Editing a nanobody against ribosomal protein uS4

The target is small ribosomal subunit protein uS4 from Methanocorpusculum labreanum.

Target sequence: MGYPGKNTKQYSSPKRRFEKSRIESERVLAITYGLRNKREIWRATEVLRKHRSGAREVLAMTSSIGEAPKTIARRDELVGTLQRYGLLGPDAAMDNILSLKVEDILERRLQTIVYRKGLARSPKQARQLITHGHIAINGQRVSVPSYMVSIAEEAGIMYYATSSLGDEANGERQRIMNQRA

Starting nanobody, numbered sequentially rather than by an antibody scheme: QVQLVESGGGLVQPGGSLRLSCAASGFTLSQYNMNWVRQPPGKGLEWVSGIHSLLFEETYADSVEGRFTIIRDNDKKMVYLQMTSLKTEDTAVYYCARERFLFPLEYFSRKAVEGQGTQVTVSS

Computed backbone of the complex, before any changes:
Amino acid sequence: MGYPGKNTKQYSSPKRRFEKSRIESERVLAITYGLRNKREIWRATEVLRKHRSGAREVLAMTSSIGEAPKTIARRDELVGTLQRYGLLGPDAAMDNILSLKVEDILERRLQTIVYRKGLARSPKQARQLITHGHIAINGQRVSVPSYMVSIAEEAGIMYYATSSLGDEANGERQRIMNQRA
Amino acid sequence: QVQLVESGGGLVQPGGSLRLSCAASGFTLSQYNMNWVRQPPGKGLEWVSGIHSLLFEETYADSVEGRFTIIRDNDKKMVYLQMTSLKTEDTAVYYCARERFLFPLEYFSRKAVEGQGTQVTVSS
């Protein structure tokens, strides 16, 4: 009586396999964007799901009643919101909404934009600068790293008026400028 | 021209309910963040609640969370504030405002609100 031969092929269940891949991809995103936890990724995923759902509703309306004024108005409202936040370009179509990714949402966070504009050495430092009141939008201090920045607001992001980082002679400001150069 | 017209205020007893309305015109309501702010007697403006156009998130000041609900009706171009379990501390002039008051700010200016507001008085 022998032991059964080993089955050398083990399949990960689709659920377990997708769960491991999702966990690893979320870990990479959290590090890349300097997020404190994965809840911020899940929040962005839910935002994306809602916008995709809105896009599918407009497509269904178009199939049902065509390009009626109501359908066009709903489409323009959805697209216009995403354009205001820099998630779609000026010539975008409904299919572009369906192609959005979680990374696109994360790029519009104040934390990310502060880093991308060179006001911080890293996404982690960007979060610290924001929470400590060093960042302003159009002169008003904003201390929420997850603040969603509109296109109109982007040019107005700078150091808050009384922040020591506003002085180019400041040592930490110099370190940021040198590292981000 | 952007216009925001508040209504629905009145006198209510503590524990009562009231629904405020804000009629919006001159912009596409669904594309902008909308807020309620209030001015208690003899005090400055304080943020009450907001609704985010991109995130589909409603936010509330700690003092009203669980009692107030912000509602946006884009088809009617209306924003509502459903208030329940009202307290005497809720007595104020209530204003709706557009844009980024989705959290307490260190300062509010009267210039941040455009309408005349609507008076809510909670007294026994």

Every structure and outcome here is a computer prediction, not a laboratory measurement.

Candidate 1. Problem: The binder's Arg100 forms a salt bridge with target Glu153, hydrogen bonds to Gln140 and the Ile137 backbone, and lies against Tyr147. What does valine in place of Arg100 do? Solution: Predicted binding is improved, and this becomes the parent sequence. Val100 makes no lasting target contact, so the contacts do not explain the gain. Perhaps burying a long, charged side chain costs more than its bonds repay.

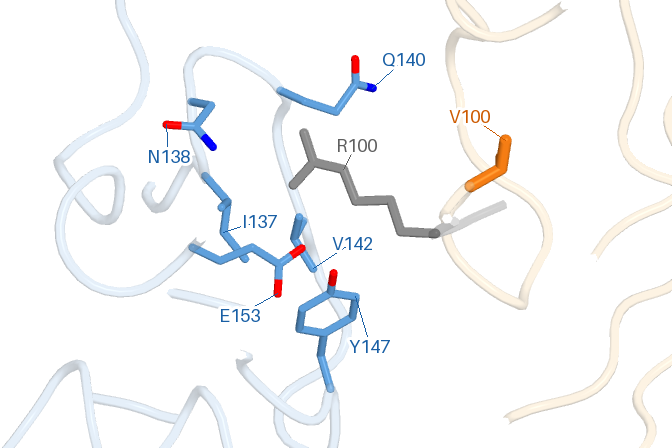
Valine in place of Arg100, with the old side chain gray, the new one orange, and target residues including Gln140, Tyr147 and Glu153 blue. Only one of the repeated predictions is pictured each time, with dashes for its possible hydrogen bonds; the text follows the consensus of the predictions, so the two can differ.

Candidate 2. Problem: Binder Ser30 grazes target Glu77 and Thr81, binder Leu54 nestles among target His51, Tyr85, Leu87 and Met148, and binder Phe56 rests on target Lys50 and His51. What about histidine in place of Ser30, valine in place of Leu54 and leucine in place of Phe56? Solution: Predicted binding is sharply reduced. The binder shifts, and although its His30 hydrogen bonds to the target's Glu77 backbone, Val54 misses target Leu87. Valine may underfill this hydrophobic patch, but that edit is not tested alone.

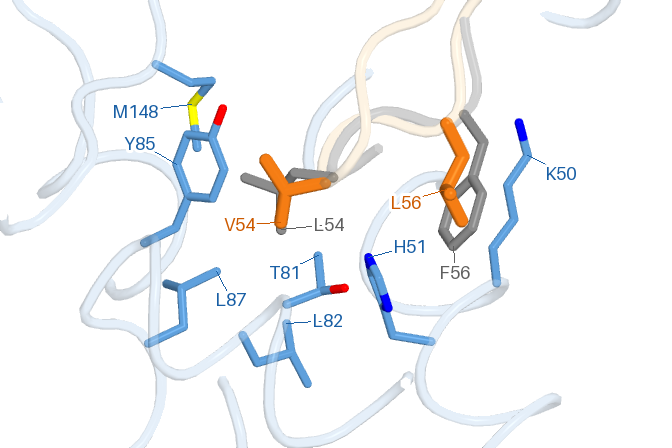
Valine and leucine in place of Leu54 and Phe56, near target Lys50, His51, Tyr85 and Leu87.

Candidate 3. Problem: Binder Ser30 skims target Glu77 and Thr81, Phe103 touches target Val144, and Glu106 brushes target Arg141. How do alanine in place of Ser30, tyrosine in place of Phe103 and glycine in place of Glu106 fare? Solution: They are expected to help slightly, and all three join the parent sequence. Ala30 settles against target Glu77, Tyr103 grazes target Arg43, and Gly106 has no regular partner. The closer fit of Ala30 may contribute.

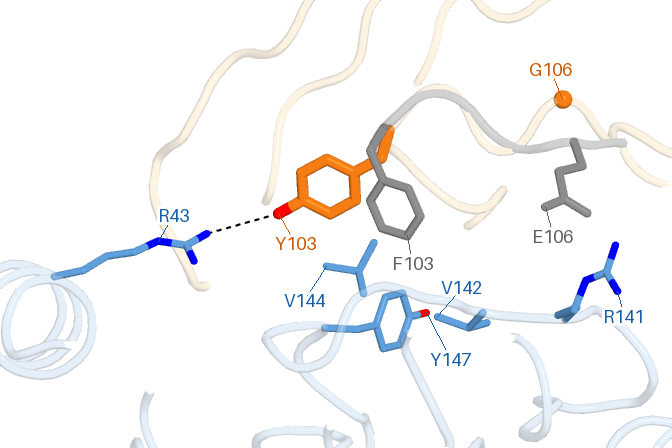
Tyrosine and glycine in place of Phe103 and Glu106, near target Arg43, Arg141 and Val144.

Candidate 4. Problem: Binder Gln31 lies along a target helix, hydrogen bonding to the Asp76 backbone. His52 touches target Tyr85, and Tyr107 skims target Gln140. What follows from aspartate in place of Gln31, tyrosine in place of His52 and valine in place of Tyr107? Solution: Predicted binding is greatly reduced. The binder cannot be placed reliably, so its contacts offer no explanation. One possibility is repulsion between its Asp31 and the target's acidic Asp76 and Glu77.

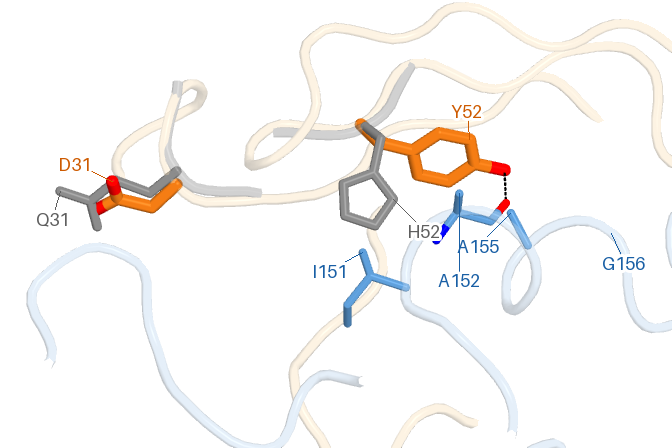
Tyrosine and aspartate in place of His52 and Gln31, with the old binder overlaid on the new pose near target Ile151, Ala152 and Ala155.

Candidate 5. Problem: Binder Gln31 bonds to target Asp76, Tyr32 leans on target Arg84, and Leu54 fills the patch around target Tyr85. What happens with asparagine in place of Gln31, aspartate in place of Tyr32 and phenylalanine in place of Leu54? Solution: The set is expected to hurt. Asp32 gains a salt bridge to target Arg84 and Phe54 reaches more hydrophobic residues, while the shorter Asn31 bonds to target Thr81 instead of Asp76. Lost reach at 31 or crowding at 54 could outweigh the added contacts.

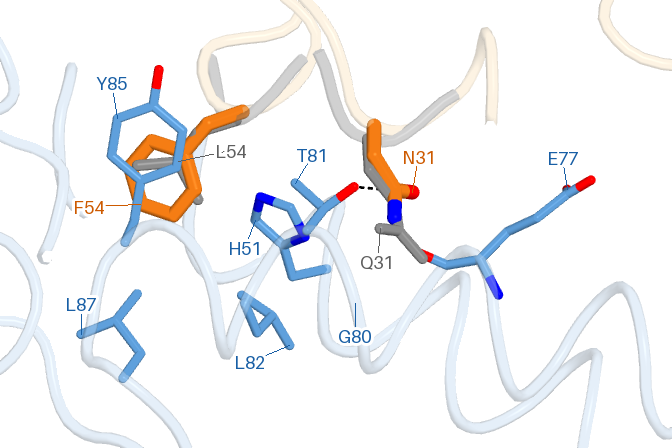
Phenylalanine and asparagine in place of Leu54 and Gln31, near target His51, Thr81 and Tyr85.

Candidate 6. Problem: Binder Leu105 only brushes target Gln140. Does phenylalanine in place of Leu105 matter? Solution: Predicted binding is essentially unchanged, and the parent sequence stays. The new ring meets target Val144, while binder Phe101 leaves target Gln140. The loop seems to exchange contacts for others of similar worth.

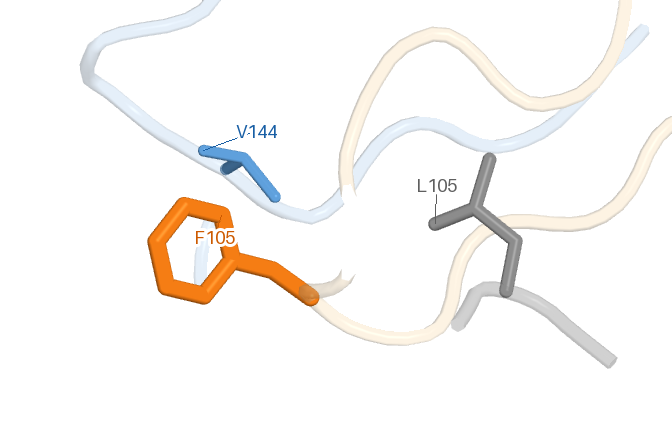
Phenylalanine in place of Leu105 beside target Val144, with the old binder overlaid on the new pose.

Candidate 7. Problem: Binder Phe101 sits against target Ile137, Gln140, Val142 and Tyr147. What is the effect of glycine in place of Phe101? Solution: Predicted binding stays about level, and the edit is not kept. Gly101 retains only a faint contact with target Tyr147. Either the ring adds little, or new contacts elsewhere, such as binder Thr28 on target Glu77, compensate.

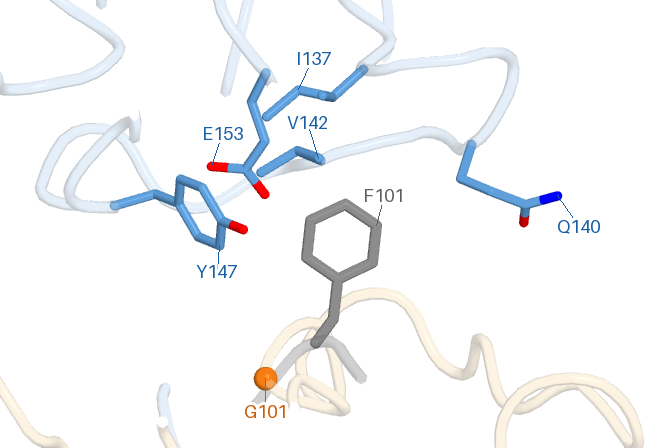
Glycine in place of Phe101, near target Ile137, Gln140, Val142 and Tyr147.

Candidate 8. Problem: Binder Phe56 covers target Lys50 and His51, while Phe101 and, faintly, Leu105 meet the region around target Gln140. What about leucine in place of Phe56, glycine in place of Phe101 and arginine in place of Leu105? Solution: Again, predicted binding is about unchanged, and the parent sequence stands. Leu56 keeps both target partners, suggesting that an aromatic ring is unnecessary there. Gly101 and Arg105 hardly reach the target.

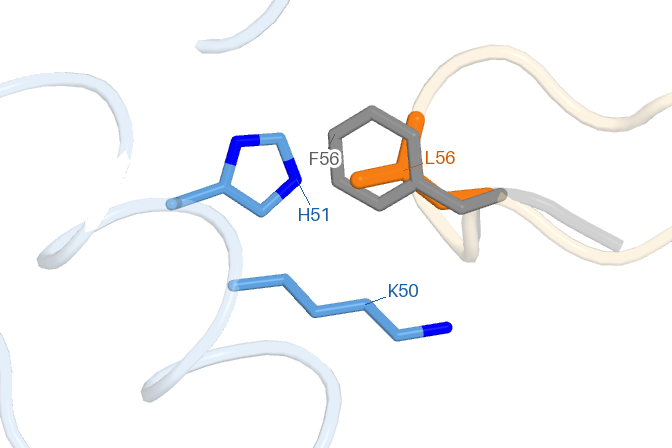
Leucine in place of Phe56, beside target Lys50 and His51.

Candidate 9. Problem: Binder Thr28 grazes target Glu77, Glu57 forms a salt bridge with target Arg43, and Tyr107 skims target Gln140. How do arginine in place of Thr28, glutamine in place of Glu57 and asparagine in place of Tyr107 fare? Solution: Predicted binding is reduced. Arg28 gains a salt bridge with target Asp76, the neutral Gln57 loses the one with target Arg43, and Asn107 remains peripheral. Binder Gln31 also slips off target Thr81. The exchange may be unfavorable, but no single edit can be blamed.

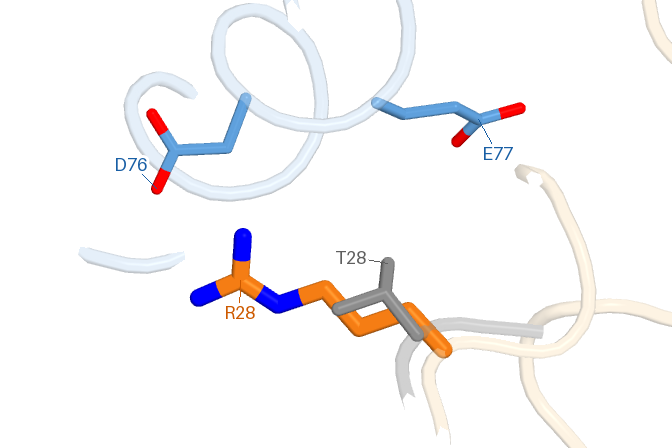
Arginine in place of Thr28, beside target Asp76 and Glu77.

Candidate 10. Problem: Binder Ala30 rests on target Glu77, and Phe101 and Leu105 lie by target Gln140. What comes of serine in place of Ala30, glycine in place of Phe101 and serine in place of Leu105? Solution: Together they are expected to hurt. Ser30 only skims the target helix, while Ser105 touches target Val142. Because Gly101 alone is neutral and position 105 tolerates other changes, losing Ala30 is a plausible, though unproven, cause.

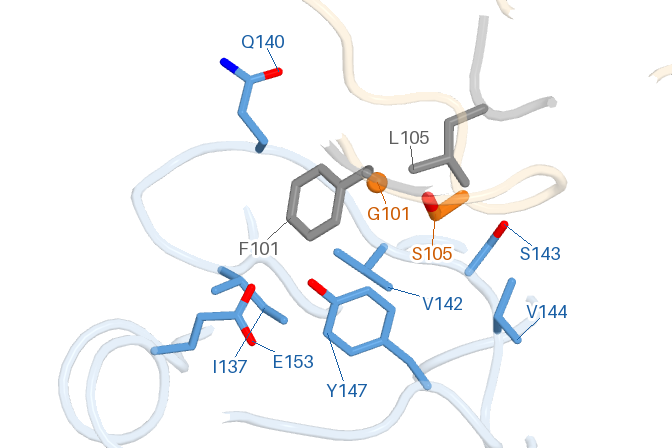
Glycine and serine in place of Phe101 and Leu105, near target Gln140, Val142 and Tyr147.

Candidate 11. Problem: Binder Tyr32 leans on target Arg84, Ser53 brushes target Thr81, Arg84 and Tyr85, and Glu57 pairs with target Arg43. What about tryptophan in place of Tyr32, asparagine in place of Ser53 and aspartate in place of Glu57? Solution: Predicted binding falls steeply. Trp32 and Asp57 keep the old partners and Asn53 hydrogen bonds to target Thr81, so these contacts do not explain the drop. Extra bulk may disturb the fit: binder Gln31 loses target Thr81, and binder Glu99 approaches the like-charged target Glu153.

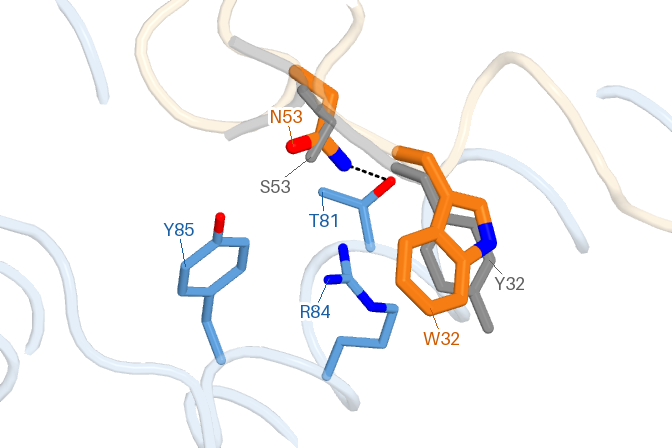
Asparagine and tryptophan in place of Ser53 and Tyr32, near target Thr81, Arg84 and Tyr85.

Candidate 12. Problem: Binder His52 touches target Tyr85, Phe56 covers target Lys50 and His51, and Glu57 pairs with target Arg43. What do phenylalanine in place of His52, tyrosine in place of Phe56 and tryptophan in place of Glu57 do? Solution: They reduce predicted binding. Phe52 loses contact, Tyr56 and Trp57 reach target Thr8, and binder Glu99 loses its salt bridge to target Arg84. The binder moves, perhaps because the larger rings do not fit the earlier arrangement.

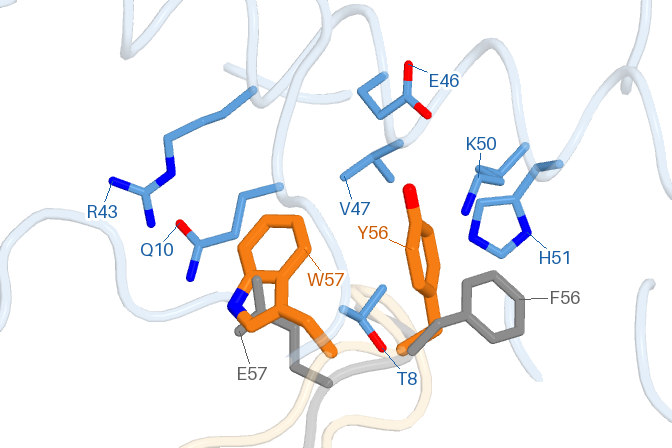
Tyrosine and tryptophan in place of Phe56 and Glu57, near target Thr8, Arg43 and Lys50.

Candidate 13. Problem: Binder Phe56 rests on target Lys50 and His51, Leu102 has no regular partner, and Leu105 grazes target Gln140. What happens with leucine in place of Phe56, serine in place of Leu102 and glycine in place of Leu105? Solution: Predicted binding is improved, making this the parent sequence. Leu56 keeps both contacts and adds a backbone hydrogen bond to target Lys50, while Ser102 and Gly105 hold no lasting contact. The new bond or the removal of two underused hydrophobic side chains may help, but their effects cannot be separated.

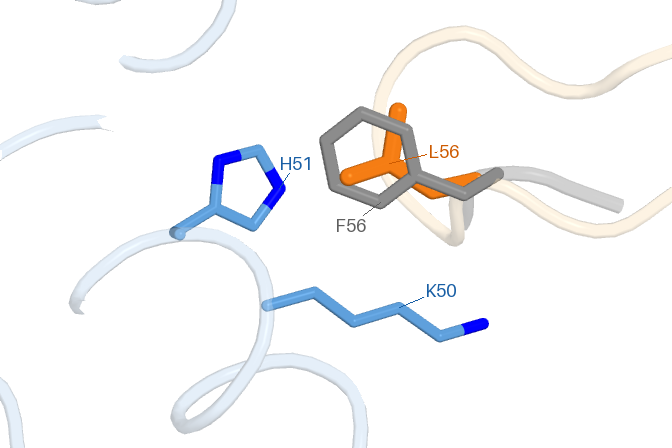
Leucine in place of Phe56, with target Lys50 and His51.

Candidate 14. Problem: Binder Gln31 bonds to target Asp76 and Arg84 and lies across Glu77, Gly80 and Thr81. How does tyrosine in place of Gln31 fare? Solution: This edit is expected to hurt. Tyr31 keeps the same partners, but binder Asn33 loses its hydrogen bond to target Tyr85, and Leu56 leaves target His51. The ring probably fits only by disturbing the rest of the interface.

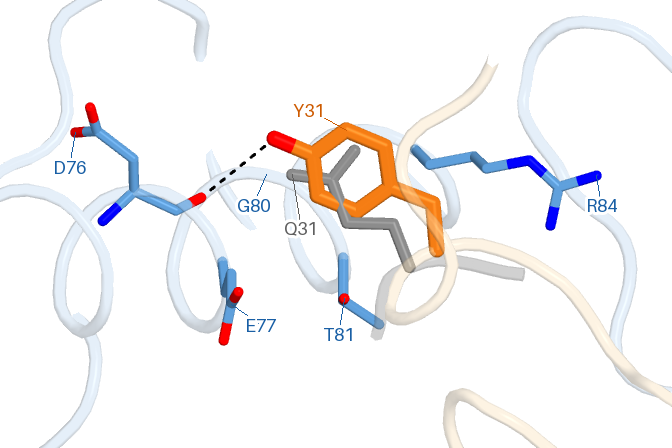
Tyrosine in place of Gln31, near target Asp76, Glu77, Thr81 and Arg84.

Candidate 15. Problem: Binder Leu56 holds target Lys50 and His51, Gly105 lacks a partner, and Ser109 skims target Gln140. What about glycine in place of Leu56, leucine in place of Gly105 and aspartate in place of Ser109? Solution: Predicted binding is reduced. Gly56 gives up both partners for a backbone bond to target Tyr3, while Leu105 and Asp109 make only glancing contacts. Position 56 likely needs a nonpolar side chain to cover the target's lysine stem and histidine ring.

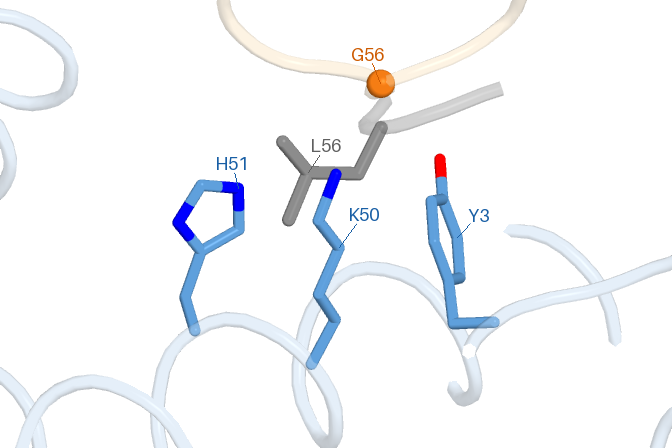
Glycine in place of Leu56, near target Tyr3, Lys50 and His51.

Candidate 16. Problem: Binder His52 touches target Tyr85 and Met148, Glu57 pairs with target Arg43, and Phe101 meets target Gln140, Val142 and Tyr147. What follows from isoleucine in place of His52, glutamine in place of Glu57 and tyrosine in place of Phe101? Solution: Predicted binding is roughly unchanged, and the edits are not kept. All three positions lose their former partners. Those contacts, including the salt bridge, appear dispensable, or are offset by new ones such as binder Thr28 on target Glu77.

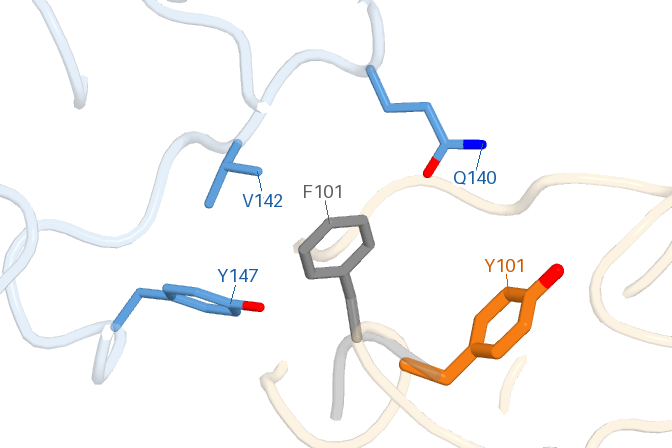
Tyrosine in place of Phe101, near target Gln140, Val142 and Tyr147.

Candidate 17. Problem: Binder Gln31 and Tyr32 hold the target helix bearing Arg84, and Leu54 sits among target Tyr85, Leu87 and Met148. What do arginine in place of Gln31, tryptophan in place of Tyr32 and asparagine in place of Leu54 do? Solution: They are expected to hurt badly. No dependable binding arrangement emerges, so any reason is tentative. Added bulk against the helix and a polar amide in a hydrophobic patch could both contribute.

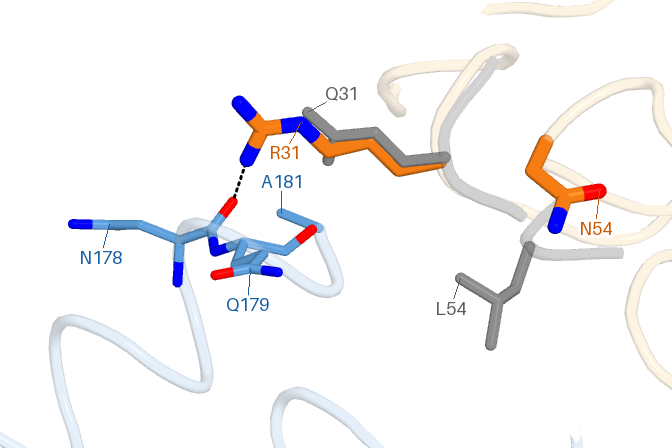
Arginine and asparagine in place of Gln31 and Leu54, with the old binder overlaid on the new pose near target Asn178, Gln179 and Ala181.

Candidate 18. Problem: Binder Phe101 touches target Gln140, Val142 and Tyr147 from a loop that now carries Ser102 and Gly105. What does glycine in place of Phe101 do here? Solution: Predicted binding is about the same, so the parent sequence stays. Gly101 makes no lasting contact, but binder Tyr103 moves onto target Tyr147, possibly standing in for the missing ring.

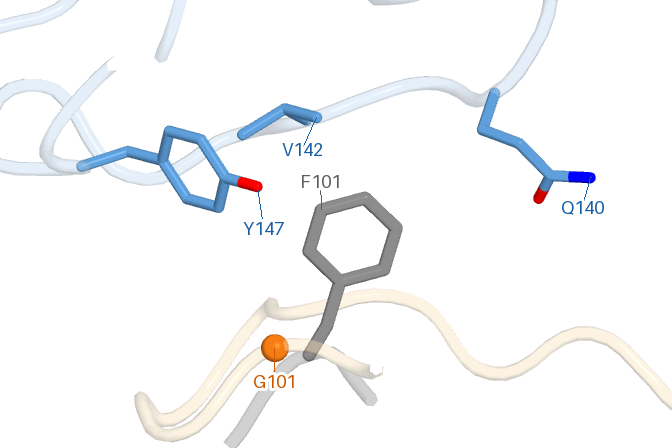
Glycine in place of Phe101, with target Gln140, Val142 and Tyr147.

The best design is candidate 13, whose predicted binding is greatly improved over the start, with a confidently modelled interface. It carries Ala30, Leu56, Val100, Ser102, Tyr103, Gly105 and Gly106.

Final sequence: QVQLVESGGGLVQPGGSLRLSCAASGFTLAQYNMNWVRQPPGKGLEWVSGIHSLLLEETYADSVEGRFTIIRDNDKKMVYLQMTSLKTEDTAVYYCAREVFSYPGGYFSRKAVEGQGTQVTVSS

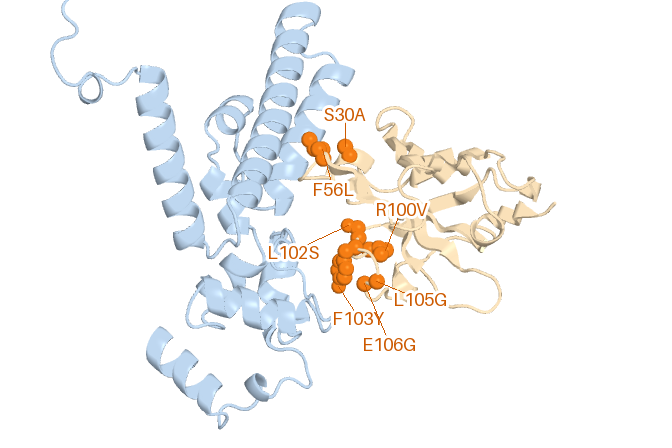
The whole final complex, with the target pale blue, the binder pale orange, and side chains that differ from the start as orange spheres.

The predictions favor a binder that fits closely along the target helix from Asp76 to Tyr85, using a small alanine at 30, glutamine at 31, tyrosine at 32 and a hydrogen-bonding asparagine at 33. Next to these, they favor medium hydrophobic side chains: Leu54 against target Tyr85, Leu87 and Met148, Leu55 against target Val47 and Met148, and leucine or phenylalanine at 56 over target Lys50 and His51. Binder Glu57, Asp75 and Glu99 pair with target Arg43, Arg74 and Arg84, although the first pair can be lost without a clear predicted penalty. Most of these preferences rest on combined edits, and binder positions 33, 55, 75 and 99 are never varied.

The binder's long loop is more forgiving. Valine is favored over arginine at 100, while 101 and 105 accept both large and small side chains. The changes to avoid are replacing Gln31 or Leu54, adding bulk at 32 and 53 together, and stripping the side chain from 56. Every candidate that does any of these has reduced predicted binding, even when it gains new contacts.